The target is a YbjN domain-containing protein from unclassified Quinella.

Target sequence: MEEVYDRDDNVLAVRAAVENFFDTDDVKHKPFNEHNVARATYSIGAKFGHATVIFHAYSDKLMLHVMIPLNAAKEERAKVGEFLHRANYGLKVGSFDFDYDDGEISYRITLFCGSDEFAPPTYEQIRFSVILGLMMVEKYGDALVKVMFGLVEPVDAVEAAEADD

Starting sequence of the 70-residue minibinder: PSDLTPEEKKKQQAQYDNFSKNLQKIGAKGEFTVDELLKLIPEFSETHDVSDIDGLLDFILEQLAKKKAQ

Folding the sequences together gives this model.
């Protein structure tokens, strides 16, 4: 019998793929809630010490946000926005998101998946996306903190973060 | 995306604005170098959530007082 799914089945398949990733890699996490969001907190090398990865399952995509655990103060938001926009230029996968209204910063990666036309994401797609997002936050994180604290100019901070390329 | 109410968001905004103002004062007085300030963040994060921005500020001010006592 051919199954033609309502979009709710697609969301559950995306959630199951993420749950398989958690199980396979033994990832400590908060399970999916009623809003289709799960969370895992990772230790990272940036000055923050940690970052939380938000997994948001949709019927036709998986959205990852690697959250920066510091918000930009209002006075610094213009310069933080410049820093993040400069960092984003040339990125191949994902980008930094910045909310100018509350100073919240994340690195976002979105995978088309789970629709009638796309399979749920593979373990490897999820794992590599999580690693990439955490690596991007580590790469820019210390320079970002300097801008957020009003200590350096965005151009100099980006140059410093990218000098190790 | 935050679960904070509008009132909680306003409080959080004020906390970050206060943090930024105090760091500017510390920097203007030359009381810490950039590198010294940045080393305090991972020290605080070993035992606290860095998002506790009032706590982070208190930690920085405590370390400054210790430096001045030397």
């Amino acid at each position: 019998m051919e199954e033609v799914y309502d979009r709710d089945d697609n969301v559950l398949a995306v959630r199951a793929a993420v749950e398989n990733f958690f199980d396979t890699d033994d990832v400590k996490h908060k399970p999916f809630n009623e809003h289709n969001v799960a969370r895992a907190t990772y230790s990272i090398g940036a000055k923050f010490g940690h970052a939380t990865v938000i997994f948001h399952a949709y019927s036709d995509k998986l959205m990852l946000h690697v959250m920066i655990p510091l918000n930009a103060a209002k006075e610094e938001r213009a310069k933080v926005g410049e820093f993040l926009h400069r960092a984003n230029y040339g990125l191949k996968v994902g980008s930094f998101d910045f909310d100018y209204d509350d100073g919240e910063i994340s690195y976002r990666i979105t995978l088309f998946c789970g629709s009638d036309e796309f399979a749920p994401p593979t373990y490897e797609q999820i794992r590599f996306s999580v690693i990439l997002g955490l690596m991007m936050v580590e790469k820019y994180g210390d320079a970002l903190v300097k801008v957020m604290f009003g200590l350096v100019e965005p151009v100099d901070a980006v140059e410093a973060a990218e000098a190790d390329d | 995306p935050s679960d904070l109410t509008p009132e909680e968001k306003k409080k959080q905004q004020a906390q970050y604005d206060n943090f930024s103002k105090n760091l500017q004062k510390i920097g203007a007085k030359g009381e810490f170098t950039v590198d010294e300030l940045l080393k305090l963040i991972p020290e605080f994060s070993e035992t606290h959530d860095v998002s506790d921005i009032d706590g982070l500020l208190d930690f920085i001010l405590e370390q400054l007082a210790k430096k001045k006592a030397q």

All structures here are generated by a model, and all effects on binding are predicted from those structures rather than measured.

The first mutant changes P to G at position 42, in the binder's second helix. For binding to the target, this mutation is predicted to be highly beneficial. P42 rests against target K47, which G42 only grazes, but binder S45 now hydrogen-bonds to the K47 backbone and lies against target F48. Proline constrains a helix, so its removal may let this stretch settle onto the target loop. This mutant becomes the baseline, the design on which further mutations are made.

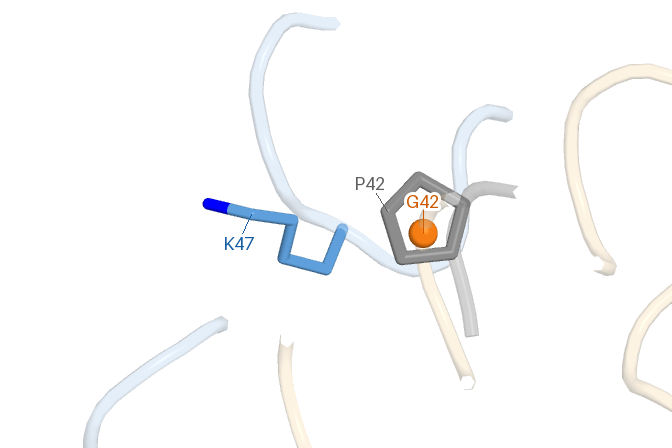
P to G at position 42 beside target K47, with the old side chain in gray, the new in orange and target residues in blue. Each close-up shows one of several predicted models, with close polar atoms joined by dashes; the discussion ignores those that don't recur across predictions.

With L to F at position 38, also in the second helix, the interface is expected to become weaker. L38 nestles among target K47, D142 and V145. F38 keeps these neighbors and adds K146, while binder I41 loses contact with K47. The rigid ring probably fits less well than leucine, despite reaching more of the target. The baseline keeps L38.

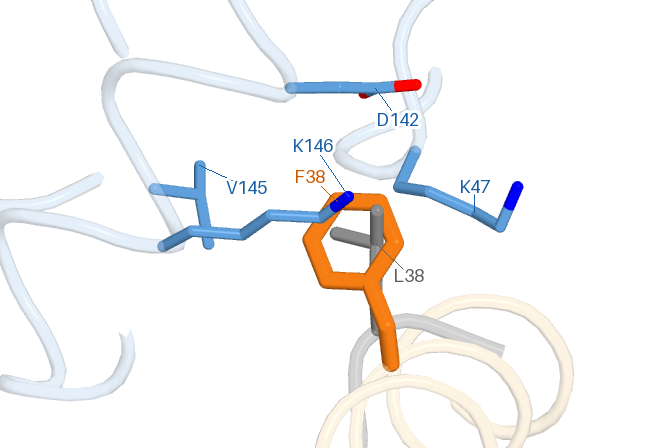
L to F at position 38, with target K47, D142, V145 and K146.

If Y to T at position 16 and V to L at position 50 are applied together, predicted binding falls sharply. In the first helix, Y16 covers target L70, N71 and A73 and hydrogen-bonds to the N71 backbone; T16 reaches only A73. In a binder loop, V50 meets target F48, P69 and L70, whereas L50 merely brushes P69. Either loss of packing could be responsible, and neither mutation is kept.

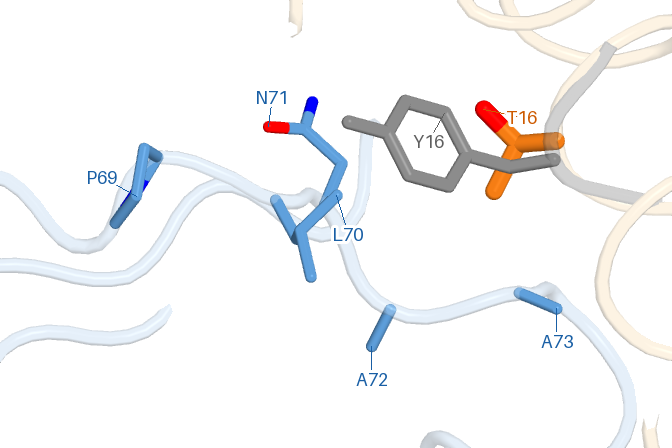
Y to T at position 16, with target residues P69 through A73.

The next mutant combines Q to I at position 12, in the first helix, with S to F at position 45, in the second. It is predicted to bind far worse than the baseline. The new side chains cannot supply the hydrogen bonds that Q12 makes to target N71 and S45 to the target K47 backbone. However, the model cannot place this mutant reliably, so its contacts are unknown and neither mutation can be singled out. Both are dropped.

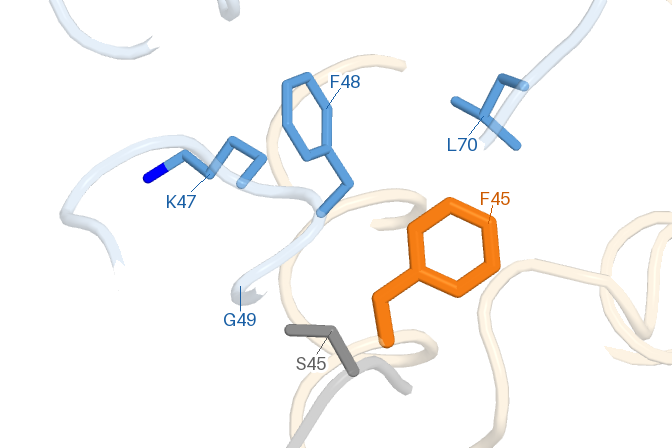
S to F at position 45, with target K47, F48, G49 and L70.

With Y to Q at position 16, the binder is predicted to underperform the baseline. Q16 stays against target N71 but gives up the backbone hydrogen bond and the contacts with L70 and A73. Binder S20 also loses its hydrogen bond to target E76, and binder I41 leaves target K47. A flexible amide seems a poor substitute for the broad aromatic ring, and Y16 stays.

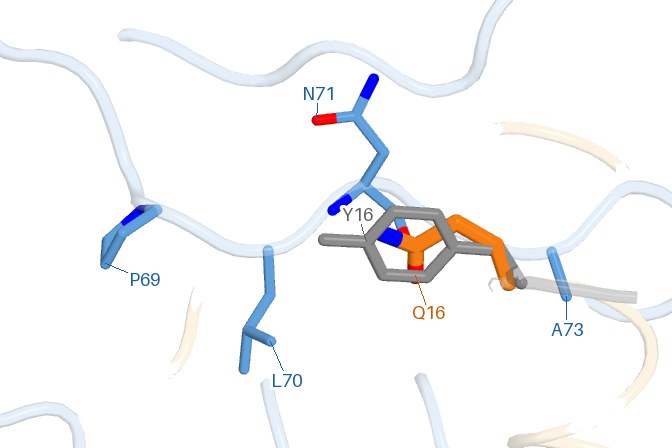
Y to Q at position 16, with target P69, L70, N71 and A73.

For L to S at position 38, the computed change in binding is a large decrease. Where leucine fills the space between target K47, D142 and V145, serine hardly reaches K47. Together with the phenylalanine result, this suggests a site suited to a nonpolar side chain of moderate size. The baseline is unchanged.

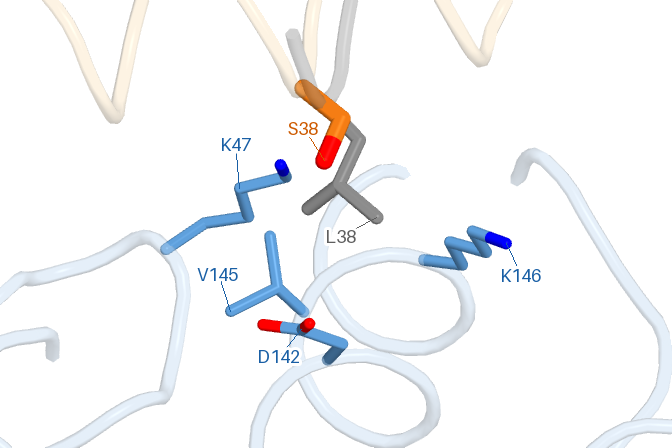
L to S at position 38, with target K47, D142, V145 and K146.

Changing S to L at position 45 is predicted to be highly detrimental to binding. S45 hydrogen-bonds to the target K47 backbone and touches F48, but L45 lies against target P69 instead. Binder S20, I41 and V50 lose their respective contacts with target E76, K47 and F48. The larger, nonpolar side chain apparently shifts the binder on the target, and S45 is retained.

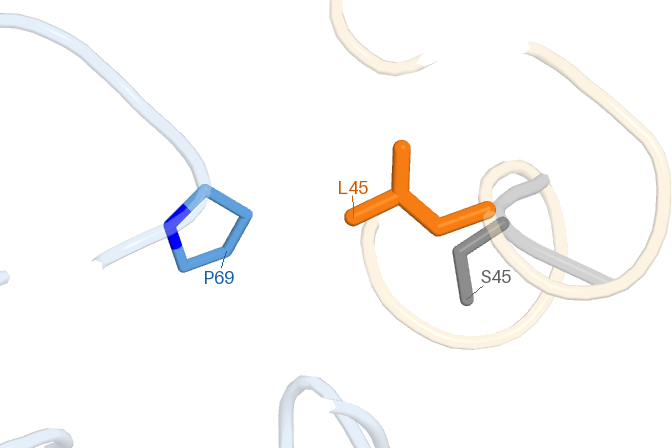
S to L at position 45 near target P69, with the old binder superimposed on the new pose.

Under D to Y at position 17 and K to D at position 39, the modelled interface becomes much stronger. In the first helix, D17 hydrogen-bonds to the backbone of target K74, while Y17 leans on target E75. In the second, K39 has no lasting partner, while D39 forms a salt bridge with target K47. Each mutation removes a charge near a like charge on the target, which may help, although their contributions cannot be separated.

Nearby, binder Y16 and S20 gain contact with target F149, and binder L23 with target L151. In exchange, S20 loses its hydrogen bond to target E76, and binder I41 leaves F149. Both mutations join G42 in the baseline.

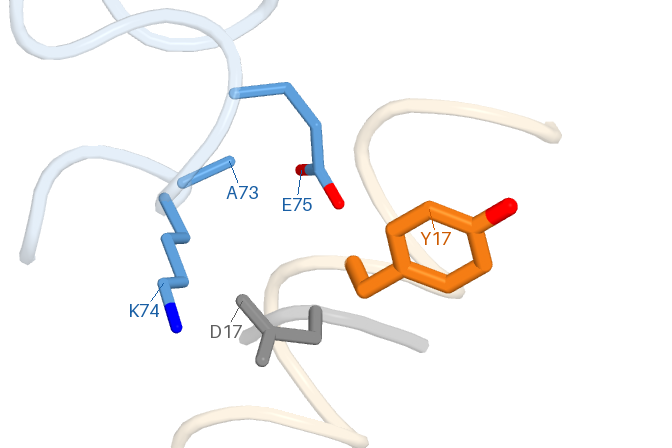
D to Y at position 17, with target A73, K74 and E75.

If S to W at position 51 is applied to this baseline, predicted binding drops steeply. S51, in a binder loop, only skims target P69. W51 presses against P69 and N71 and hydrogen-bonds to the P69 backbone, while binder I41 loses target K47. These contacts do not readily explain so large a decline. The mutation is discarded.

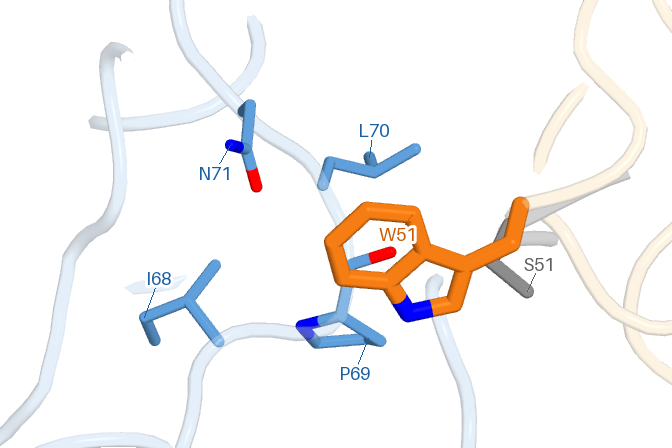
S to W at position 51, with target I68, P69, L70 and N71.

Next to the baseline, the mutant with Y to K at position 16 is expected to bind far worse. Y16 now spans target L70, N71, A73 and F149, of which K16 retains only N71, and binder I41 again parts from target K47. A slender, charged chain probably cannot bridge these mostly nonpolar surfaces as the ring does. Y16 remains.

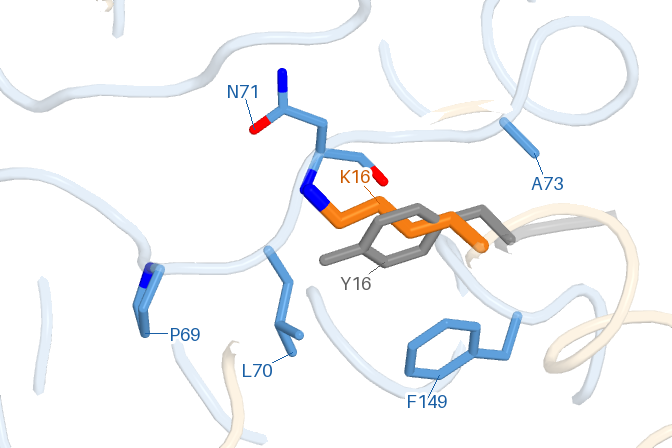
Y to K at position 16, with target P69, L70, N71, A73 and F149.

With Q to N at position 24, in the first helix, the binder falls short of the baseline in predicted binding. Q24 hydrogen-bonds to target E76 and the F149 backbone and rests on G150. N24, shorter by one methylene group, keeps only the bond to E76. Binder Y16 and S20 also lose target F149, and binder L23 loses target L151. Glutamine's reach may hold the helix against this patch, and Q24 is kept.

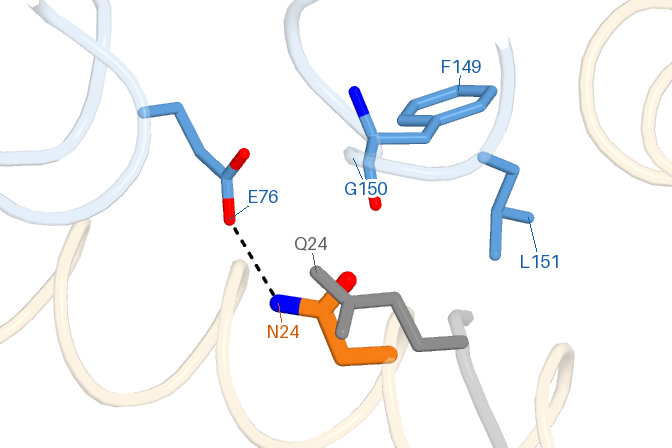
Q to N at position 24, with target E76, F149, G150 and L151.

The predicted effect of L to E at position 38 is a large decrease in binding. In the current baseline, L38 sits among target K47, D142, V145 and K146. No dependable arrangement emerges for the mutant, so any explanation is tentative, but burying a negative charge beside V145 and D142 is likely to be costly even with lysines nearby. Leucine stays.

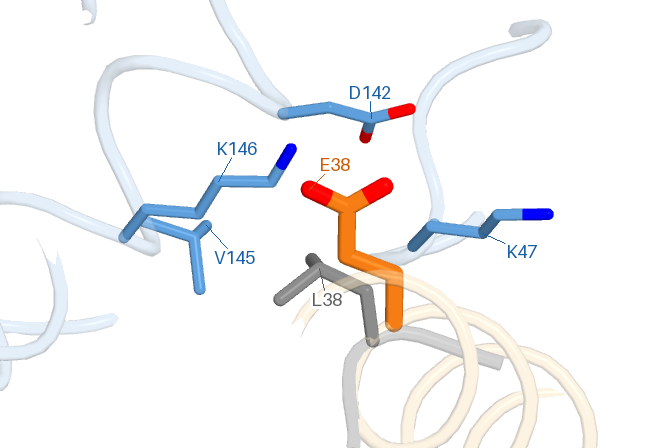
L to E at position 38, with the mutant superimposed on the earlier design's pose beside target K47, D142, V145 and K146.

Together, P to M at position 1 and Q to E at position 13 are predicted to be roughly neutral for binding. At the binder's N terminus, P1 has glancing contact with target D99, D102 and E104, and M1 has no consistent partner. In the first helix, Q13 lightly touches target K74 and R77, while E13 forms a salt bridge with R77. That bridge may be worth little, or the mutations may offset each other. Neither is carried forward.

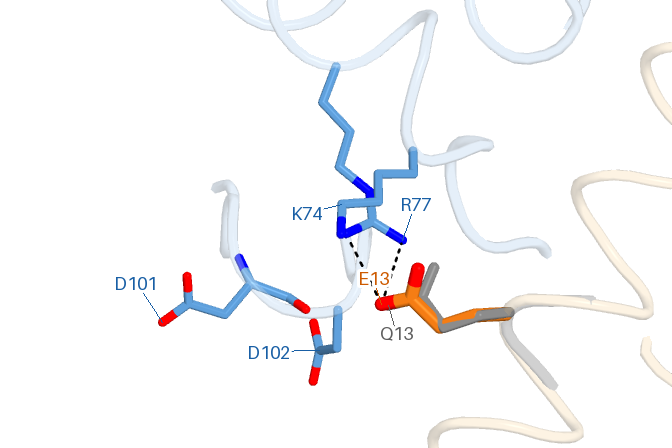
Q to E at position 13, with target K74, R77, D101 and D102.

When Y to Q at position 16 is made again, now alongside Y17 and D39, the interface is expected to become much weaker. Q16 contacts target N71 and A73 but misses L70 and F149. Binder I41 regains F149, yet binder L23 loses target L151 and binder L38 loses target K146. The penalty is larger than before, perhaps because the tyrosine being replaced now also engages F149. The baseline stands.

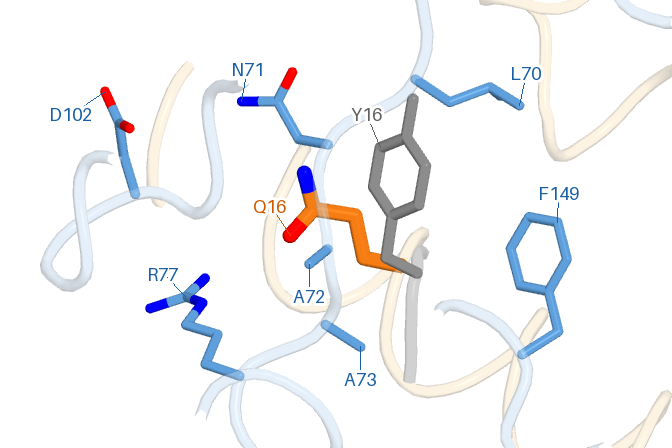
Y to Q at position 16, with target residues including L70, N71, A73 and F149.

If I to T at position 53 is introduced in the third helix, computed binding goes down markedly. I53 lies just within reach of target L70 and F149, and T53 of L70 alone. Binder Y16 and S20 lose F149 and binder L23 loses target L151, although binder Q13 gains packing and a backbone hydrogen bond with target D102. Isoleucine may support the nonpolar interface from behind, which would explain a large effect from so little direct contact. I53 is retained.

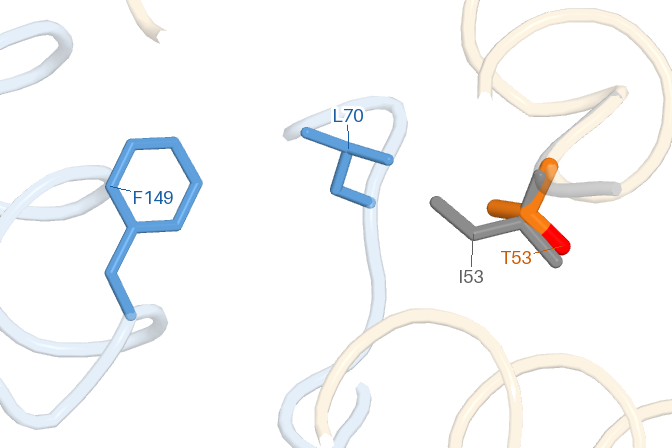
I to T at position 53, with target L70 and F149.

Compared with the baseline, the mutant with G to A at position 27 is predicted to bind better. G27, in the first helix, makes no persistent contact, whereas the methyl group of A27 just reaches target L151. Alanine also favors a helix more than glycine does, so the gain may reflect a steadier helix as well as the light contact. A27 enters the baseline.

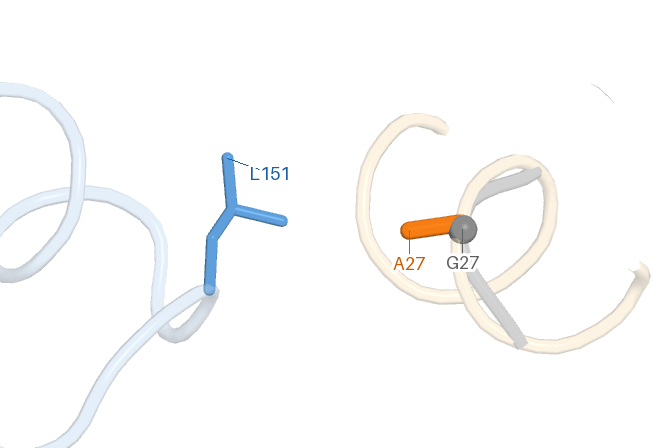
G to A at position 27, with target L151.

With Y to V at position 17 and S to H at position 20, both in the first helix, the binder is predicted to underperform the baseline by a wide margin. V17, like Y17, contacts target E75. H20 keeps serine's contact with target F149, adds A73, E75 and E76, and hydrogen-bonds to E76. Binder Q12 gains a hydrogen bond to target N71, but binder L38 loses target K146 and binder I41 loses target K47. Histidine may tilt the binder, or the tyrosine ring may be missed; this mutant cannot distinguish the two. Neither mutation is adopted.

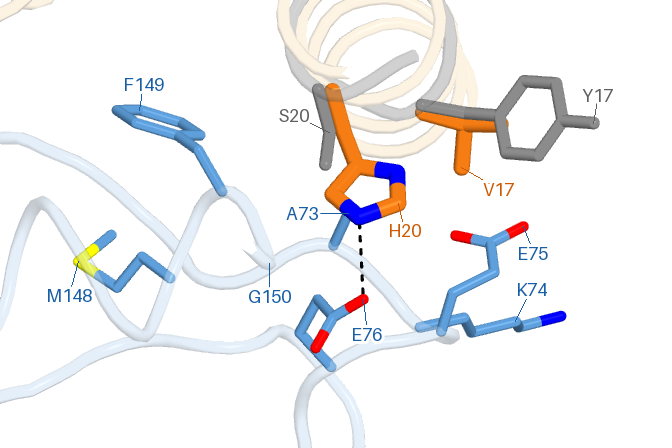
Y to V at position 17 and S to H at position 20, with target residues including A73, E75, E76 and F149.

The best design of the series carries D to Y at position 17, G to A at position 27, K to D at position 39 and P to G at position 42. It is predicted to bind far better than the starting design, and its interface is modelled with confidence.

Final sequence: PSDLTPEEKKKQQAQYYNFSKNLQKIAAKGEFTVDELLDLIGEFSETHDVSDIDGLLDFILEQLAKKKAQ

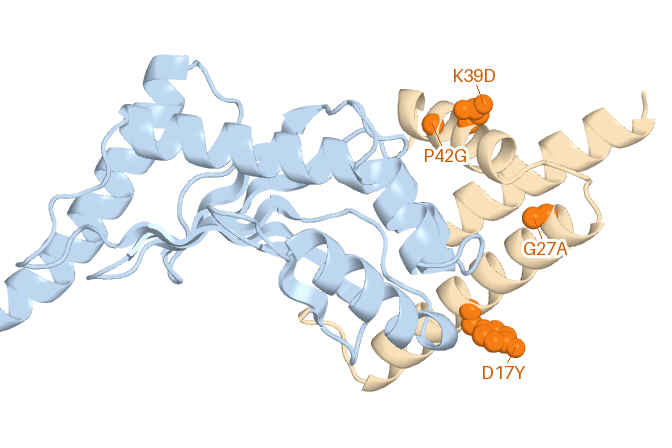
The final complex, with the target in pale blue, the binder in pale orange and side chains that differ from the start as orange spheres.

The predictions favor a binder whose first helix covers the target's nonpolar surface at L70, A73, F149 and L151. Binder Y16 is central, and its ring is preferred to glutamine or lysine. Binder F19, S20 and L23 extend the packing, Q24 has the length to link target E76 with the F149 backbone, and alanine is preferred to glycine at position 27. In the third helix, nonpolar I53 appears to brace this patch.

Along the binder's second helix, the predictions favor V34 and a medium-sized aliphatic L38 near target K146, glycine over proline at position 42, and a small, polar S45 at the target K47 backbone. Binder I41 and V50 add packing on target K47 and F48, respectively. Acidic binder residues D35 and D39 pair with target K146 and K47, though D39 is assessed only together with Y17. The changes to avoid are a small polar, acidic or aromatic residue at position 38, a shorter side chain at 24, a polar one at 53, and added bulk at 45 or 51, even when it creates new contacts.